Interface changes in a minibinder against the 4-hydroxyphenylacetate 3-monooxygenase reductase component

The starting design is a 92-residue, four-helix minibinder that lays its last helix along the reductase component of 4-hydroxyphenylacetate 3-monooxygenase from Pseudomonadota. All structures and binding effects described here are computed, and none was measured.

Target sequence: MQVDEQRLRFRDAMASLAAAVNIVTTAGHAGRCGITATAVCSVTDTPPSVMVCINANSAMNPVFQGNGRLCINVLNHEQELMARHFAGMTGMAMEERFHQPCWQNGPLGQPVLNGALAGLEGEISEVQTIGTHLVYLVAIKILFLARMGMA

Starting design: DEEARRRLRERLIGFLRRQLELQIAMVRAFLPDTEKGREIIAQVEQGYERRVERLREAGLPPEEIEELFDAADDEEAAFAVIELRARRILES

This is the structural model for those sequences.
């Protein structure tokens, strides 16, 4: 069944999220941005859902909320340079960071990083404040999984 | 020196612990008192232990870690890059 296949692919992606470093990206009418982050964890696989945690002080929160969609790009160990760009370490303006050929738009229009261990593209269904962070509940709609030798 | 490395590792582990607590709070807020919530908390706790071990094994020089903290937009971003570098060292 289609649903069971999607749940199994989601569980494979969850194995990649354990102790993962990510670039969380968004694009849409509110703008395009992304941030290097580690505060991502799964919630359930029925339906596939994750939580993404972003500091409440981040200027990117209105962009994420305005767009209502995002992609979680689970980084492999060779993608440190891109992580440094989206951590603000290299002096690149936000738009310049996306001018690399490794970024492509997924079916939901969100920036997806080629070569990442996994890409989880989804829709934000709920936002809550917990402590110093906004927590985004994301319904995952599209999964991209790296294959050995294909990243 | 040895003492500087120990202090820095304790700072990083402290940051990881705070992040673990945030993740557990998030799961409890969205999945209170459920078997699934307990499973996810266990996975998050395992991830924390693997992250602590990775940082200890990689042994990043204190000056490198300080440079990353100084360069990043914020402490969370710096920490994320520190972890990725540690993973690269151990997996290369």
């Amino acid at each position: 069944m289609q649903v069971d296949e999607q749940r199994l692919r989601f569980r494979d992606a969850m194995a990649s999220l354990a102790a993962a470093v990510n670039i969380v990206t968004t694009a849409g009418h509110a703008g395009r941005c992304g941030i290097t982050a580690t505060a991502v964890c799964s919630v359930t696989d029925t339906p596939p859902s994750v939580m993404v945690c972003i500091n409440a002080n981040s200027a990117m929160n209105p962009v994420f909320q305005g767009n209502g969609r995002l992609c979680i790009n689970v980084l492999n160990h060779e993608q440190e340079l891109m992580a440094r760009h989206f951590a603000g370490m290299t002096g690149m303006a936000m738009e310049e960071r996306f001018h690399q050929p490794c970024w492509q738009n997924g079916p939901l229009g969100q920036p997806v990083l080629n070569g990442a261990l996994a890409g989880l593209e989804g829709e934000i269904s709920e936002v809550q404040t917990i402590g110093t962070h906004l927590v985004y509940l994301v319904a995952i709609k599209i999964l991209f999984l790296a294959r050995m030798g294909m990243a | 020196d040895e003492e500087a490395r120990r202090r820095l590792r304790e700072r990083l582990i402290g940051f990881l612990r705070r992040q673990l607590e945030l993740q557990i709070a998030m799961v409890r807020a969205f999945l209170p008192d459920t078997e699934k919530g307990r499973e996810i908390i266990a996975q998050v706790e395992q991830g924390y232990e693997r992250r602590v071990e990775r940082l200890r094994e990689a042994g990043l020089p204190p000056e490198e870690i300080e440079e990353l903290f100084d360069a990043a937009d914020d402490e969370e971003a710096a920490f994320a890059v520190i972890e990725l570098r540690a993973r690269r060292i151990l997996e290369s």

Residues belong to the binder unless labelled as the target's. On helix 4, A80, V81 and L84 provide nonpolar contacts, while R85 and R88 form salt bridges with target E80. Helix 3 rests on target M89, and D73 in the following loop shares a backbone hydrogen bond with target A87. Helix 1 covers a strand surface that includes target M51, I130 and V135, and helix 2 reaches target A19 and V43.

Each trial is made from and compared with the template, the best design so far. Changes carry forward only when a variant becomes the template.

1. L31M+A77G alters a loop leucine touching target V43 and a helix 4 alanine touching target A87. Predicted binding is essentially unchanged, and the template stays. M31 keeps the leucine's contact, while G77 only grazes the target, suggesting that the alanine methyl contributes little.

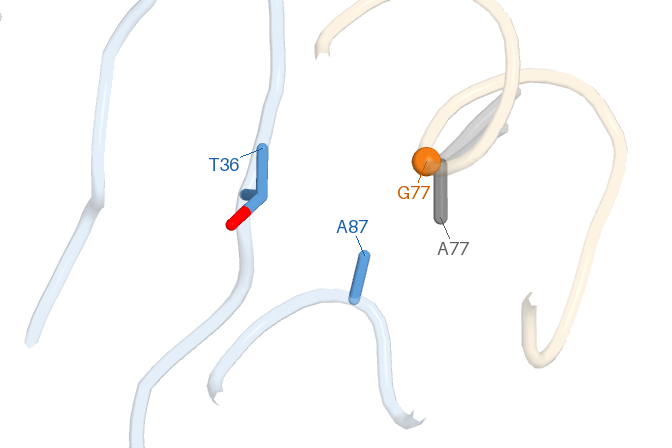
A77G beside target T36 and A87, with the old side chain in gray, the new in orange and target residues in blue. Only one of the repeated predictions is pictured each time, with dashes for its possible hydrogen bonds; some don't hold up in repeat predictions, and the text doesn't count them.

2. A71E+A72L replaces two alanines that meet target M89 where helix 3 turns into a loop. The variant underperforms badly in silico. E71 gains a salt bridge with target R84 and L72 still touches the methionine, but D73 loses its backbone bond to target A87. Added bulk may displace the loop.

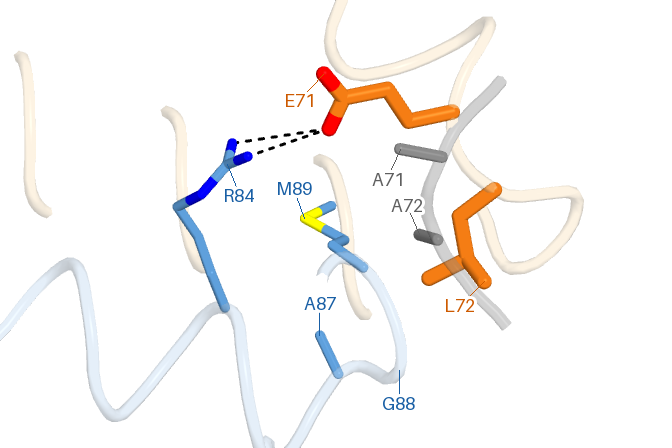
A71E+A72L with target R84, A87, G88 and M89.

3. In R51Y+R85T, the first arginine, on helix 2, contacts target A19 and T38, and the second pairs with target E80. The predicted effect is strongly negative. Y51 finds no stable partner, T85 offers a hydrogen bond in place of the salt bridge, and Q19 and R87 lose hydrogen bonds. Losing either arginine could be responsible.

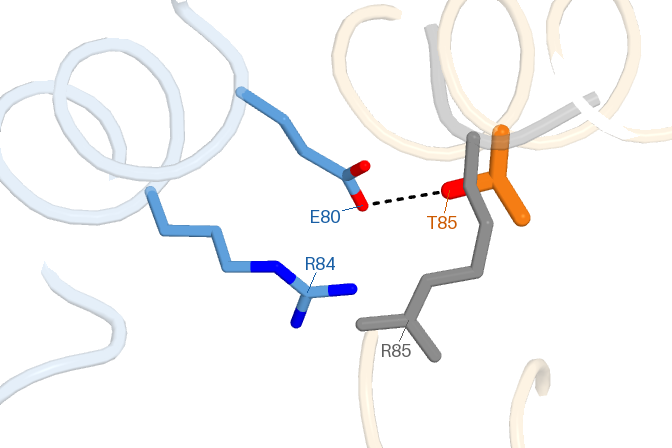
R85T with target E80 and R84.

4. F30L+I40V shrinks a helix 1 phenylalanine spread over target M51, E126, Q128, V135 and L137, and a helix 2 isoleucine against target V43. Predicted binding is stronger, and this variant becomes the template. L30 retains only target M51, and V40 stays on target V43. Smaller side chains may seat the helices more comfortably, although the contacts do not explain the gain.

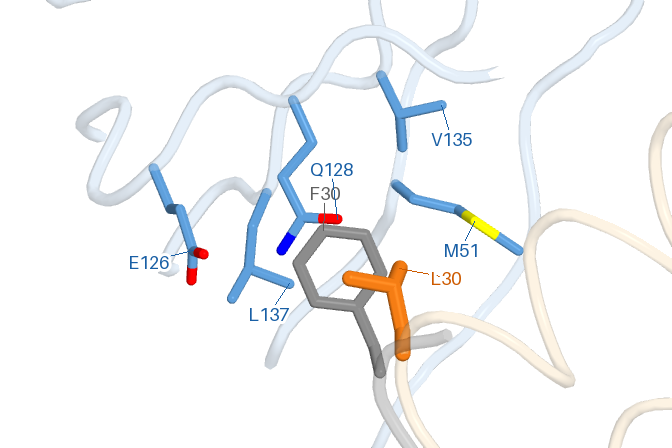
F30L with target M51, E126, Q128, V135 and L137.

5. K36R+R51I changes helix 2 residues lying against target T44 and A19, respectively. Predicted binding is much weaker. R36 hydrogen-bonds to the backbone of target V43 and I51 keeps target A19, but Q19 and A80 lose their contacts along target T36 to T38. This may reflect a shift in how the binder sits.

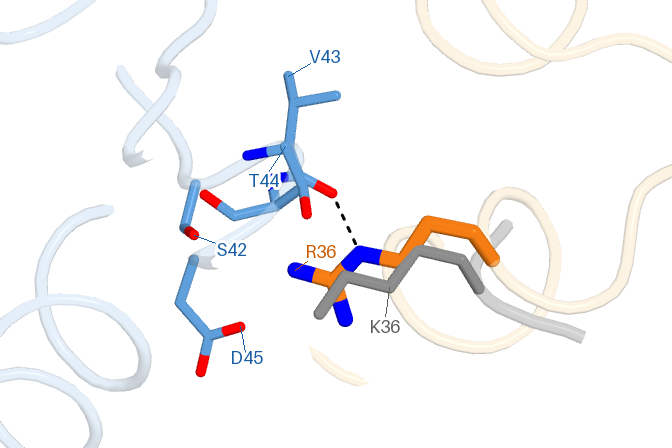
K36R with target S42, V43, T44 and D45.

6. R85N+R87A replaces the helix 4 arginines that engage the side chain of target E80 and the backbone of target L75. A large negative effect is predicted. N85 still hydrogen-bonds to the glutamate but cannot balance its charge, and A87 merely brushes target H77. Both lost polar interactions are plausible causes.

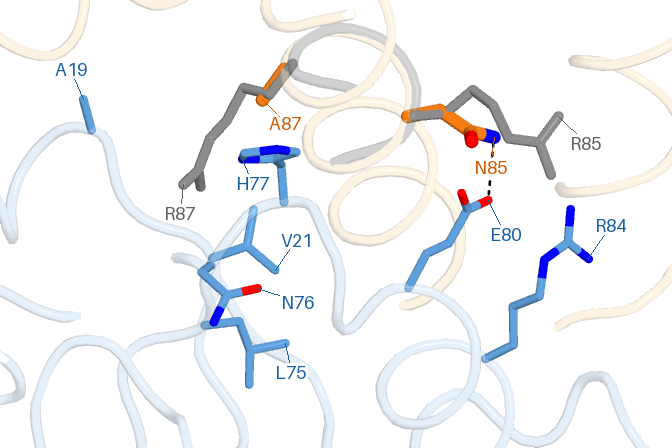
R85N+R87A among target residues including L75, H77, E80 and R84.

7. Q19T+M26L acts on helix 1, where Q19 hydrogen-bonds to target T38 and M26 lies among target M51, C53, I130, H133 and V135. The variant underperforms in silico. T19 has no lasting contact and L26 loses target C53 and H133, although R54 gains a bond to the backbone of target A19. The shorter, branched replacements may lack reach.

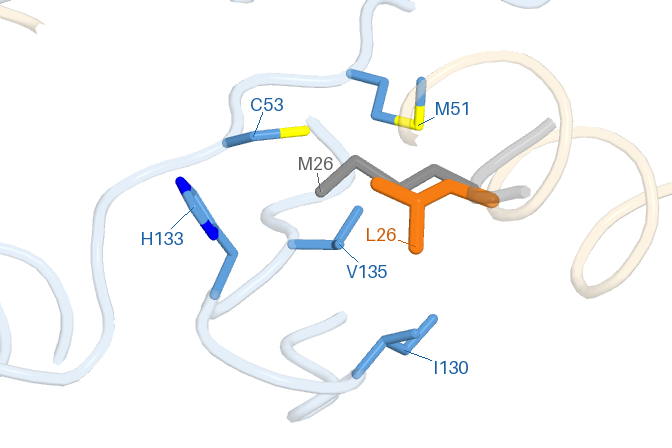
M26L with target M51, C53, I130, H133 and V135.

8. L22V+M26E changes the same methionine and a helix 1 leucine touching target H133. This variant outperforms the template in silico and replaces it. E26 hydrogen-bonds to target H133 while staying against target I130 and V135. V22 largely withdraws, and Q19 loses its bond to target T38. Glutamate may suit this spot by combining a nonpolar stem with a polar tip, though neither change is tested alone.

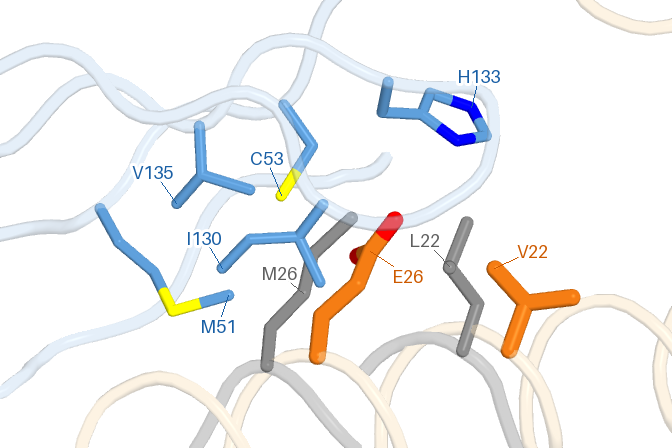
L22V+M26E with target M51, C53, I130, H133 and V135.

9. R51I+R88S replaces one arginine resting on target A19 and another that contacts target H77 and pairs with target E80. Predicted binding is far weaker. I51 preserves its contact, whereas S88 loses the salt bridge and scarcely reaches the histidine. The lost charge pair is a likely cost, but R51I, shared with trial 5, may also contribute.

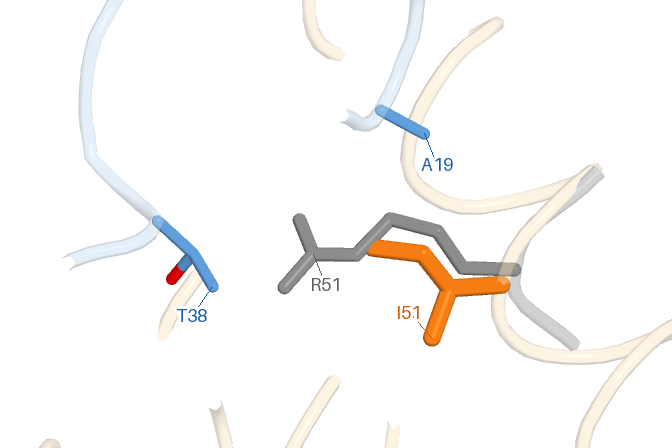
R51I with target A19 and T38.

10. R50L+A71T changes a helix 2 arginine that skims target A18 and A19, and the helix 3 alanine on target M89. The predicted effect is neutral, so the template stays. L50 settles against target A19 and T71 keeps the methionine contact, suggesting some tolerance at both positions.

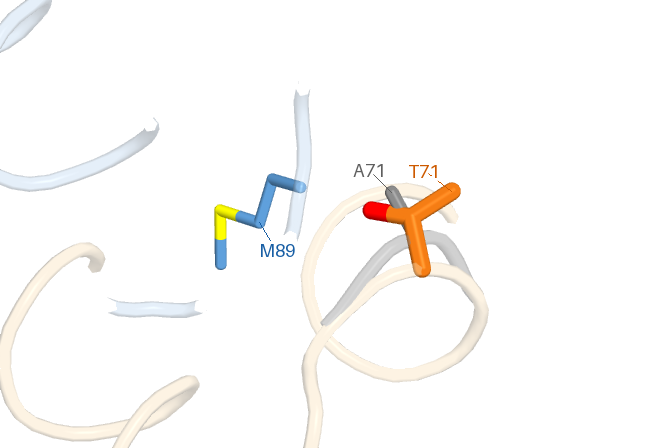
A71T with target M89.

11. Q19S+V40W alters a glutamine now only lightly touching target T38 and the valine on target V43. The variant underperforms by a wide margin in silico. S19 has no steady partner, while W40 contacts target S42, V43 and M51 and bonds to the serine's backbone. E26 loses its packing against target H133, so the large ring may push helix 1 out of position.

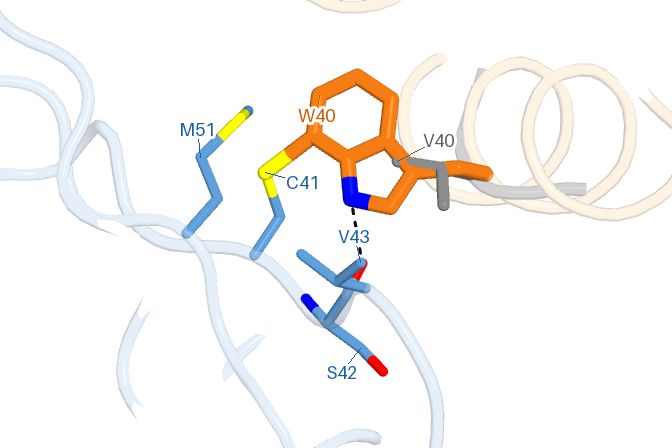
V40W with target C41, S42, V43 and M51.

12. G47L+R50Q changes two helix 2 residues at the fringe of the target loop carrying A18 and A19. Predicted binding is comparable, and the template is kept. L47 meets target A18, which Q50 only grazes. R51 moves from target A19 to A20, and R54 bonds to the backbone of target A18, apparently rearranging contacts without net benefit.

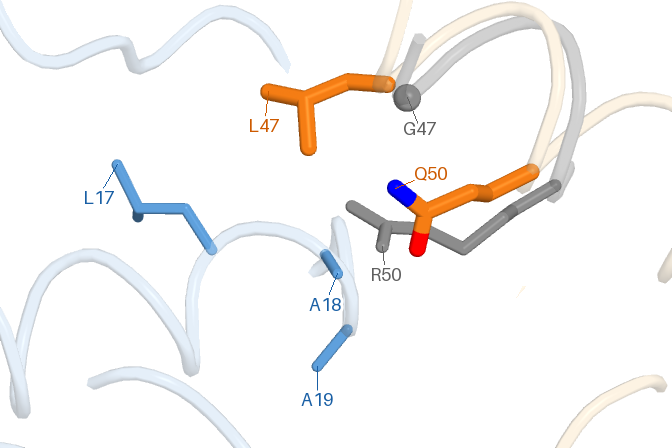
G47L+R50Q with target L17, A18 and A19.

13. V40I+A77S restores isoleucine where valine meets target V43 and adds a hydroxyl where alanine meets target A87. The variant performs about equally in silico and is not adopted. Both contacts persist, so modest size differences appear acceptable. This hints that F30L mattered more than I40V in trial 4.

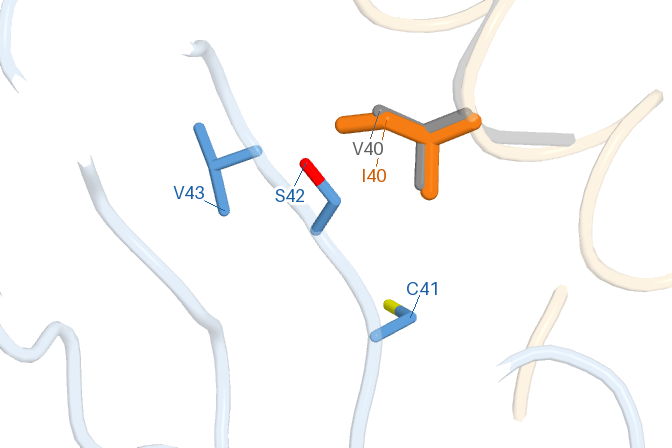
V40I with target C41, S42 and V43.

14. R51P+E91F replaces the arginine on target A19 and a helix 4 glutamate against target H77. The predicted effect is severely negative. The binder cannot be placed reliably, so no new contacts can be assigned. Proline may disrupt helix 2, though a cost from F91 cannot be excluded.

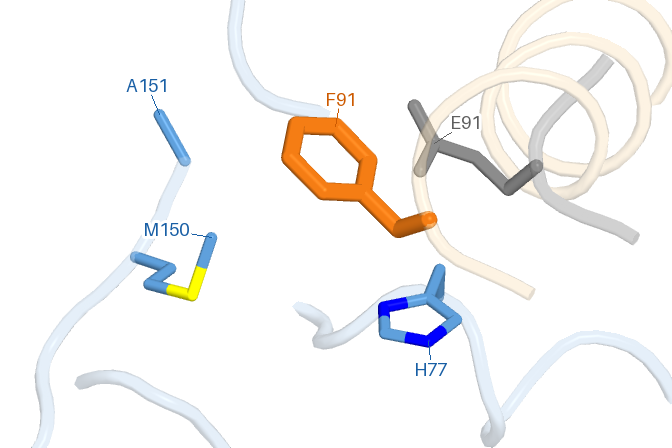
E91F with target H77, M150 and A151.

15. R51Q+L68K changes the same arginine and a helix 3 leucine on target M89. Much weaker binding is predicted. Q51 keeps target A19, while K68 leaves the methionine for a salt bridge with target E80, close to the positive charge of target R84. Lost nonpolar contact, repulsion or the missing arginine may outweigh the new pairing.

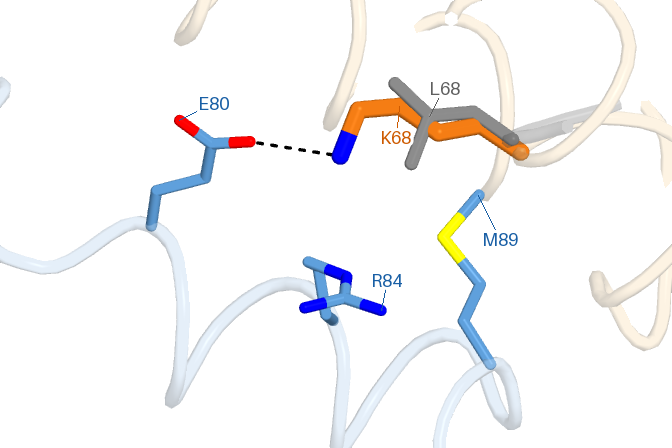
L68K with target E80, R84 and M89.

16. K36N+A71E alters the lysine on target T44 and the alanine on target M89. Predicted binding stays about level, leaving the template in place. N36 bonds to the backbone of target V43, E39 pairs with target R11, and E71 pairs with target R84 while retaining the methionine. Tolerance of E71 here points toward A72L as the problem in trial 2, although the backgrounds differ.

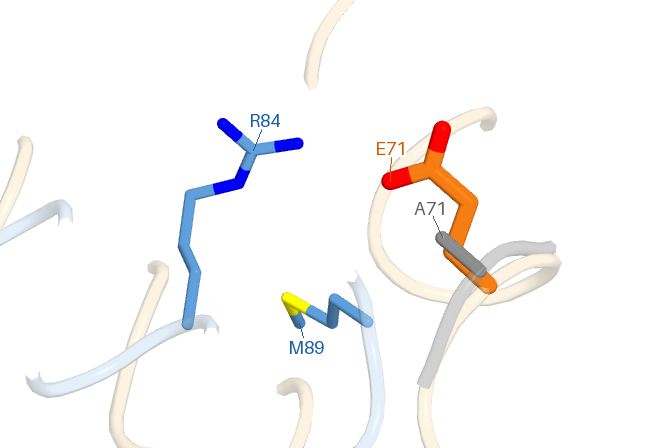
A71E with target R84 and M89.

17. R54K+E83K replaces a helix 2 arginine bonded to the backbone of target A19 and a helix 4 glutamate in slight contact with target V21 and T38. The variant underperforms heavily in silico. K54 loses the bond, K83 remains marginal, and E26 loses its hold on target H133. Lysine's shorter reach at 54 or the charge reversal at 83 could unsettle the interface.

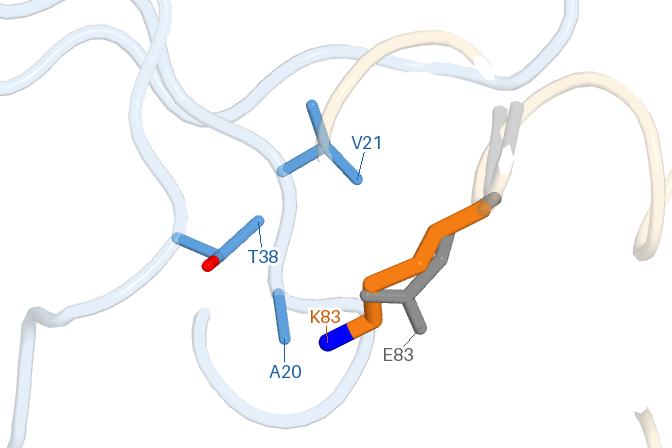
E83K with target A20, V21 and T38.

The best design is the template from trial 8, which carries L22V+M26E+F30L+I40V. Its predicted binding is far stronger than that of the starting design, and its interface is modelled with confidence.

Final design: DEEARRRLRERLIGFLRRQLEVQIAEVRALLPDTEKGREVIAQVEQGYERRVERLREAGLPPEEIEELFDAADDEEAAFAVIELRARRILES

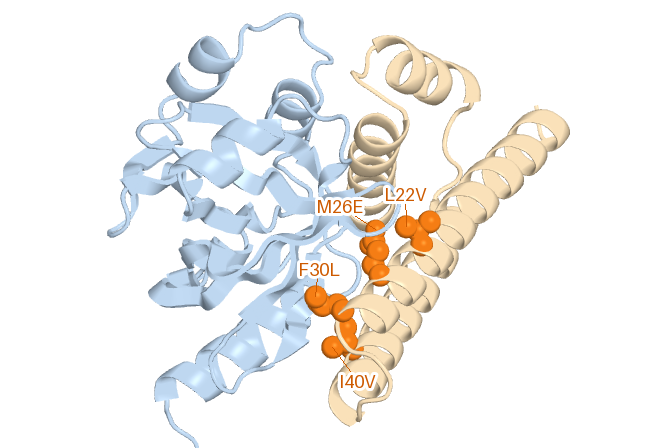
The final complex, with the target in pale blue, the binder in pale orange and side chains that differ from the start as orange spheres.

For this target, the predictions favor keeping helix 4 as the main contact, with nonpolar A80, V81 and L84, arginines at 85 and 88 facing target E80, and R87 reaching the backbone of target L75. They also favor a nonpolar residue at 68 and a small one at 72 against target M89, with the D73 backbone bond intact. On the target's strands, the preferred combination is glutamate at 26 beside target H133, valine at 22, leucine at 30, and valine or isoleucine at 40.

Arginines at 51 and 54 appear worth retaining. Every variant lacking R51 has much weaker predicted binding, even when contact with target A19 survives, although each carries a second change. Positions 31, 47, 50, 71 and 77 appear more tolerant. The predictions disfavor variants that remove the anchoring arginines, add bulk at 72, place tryptophan at 40 or put lysine at 68 or 83, and an extra salt bridge or broader contact does not by itself make predicted binding stronger.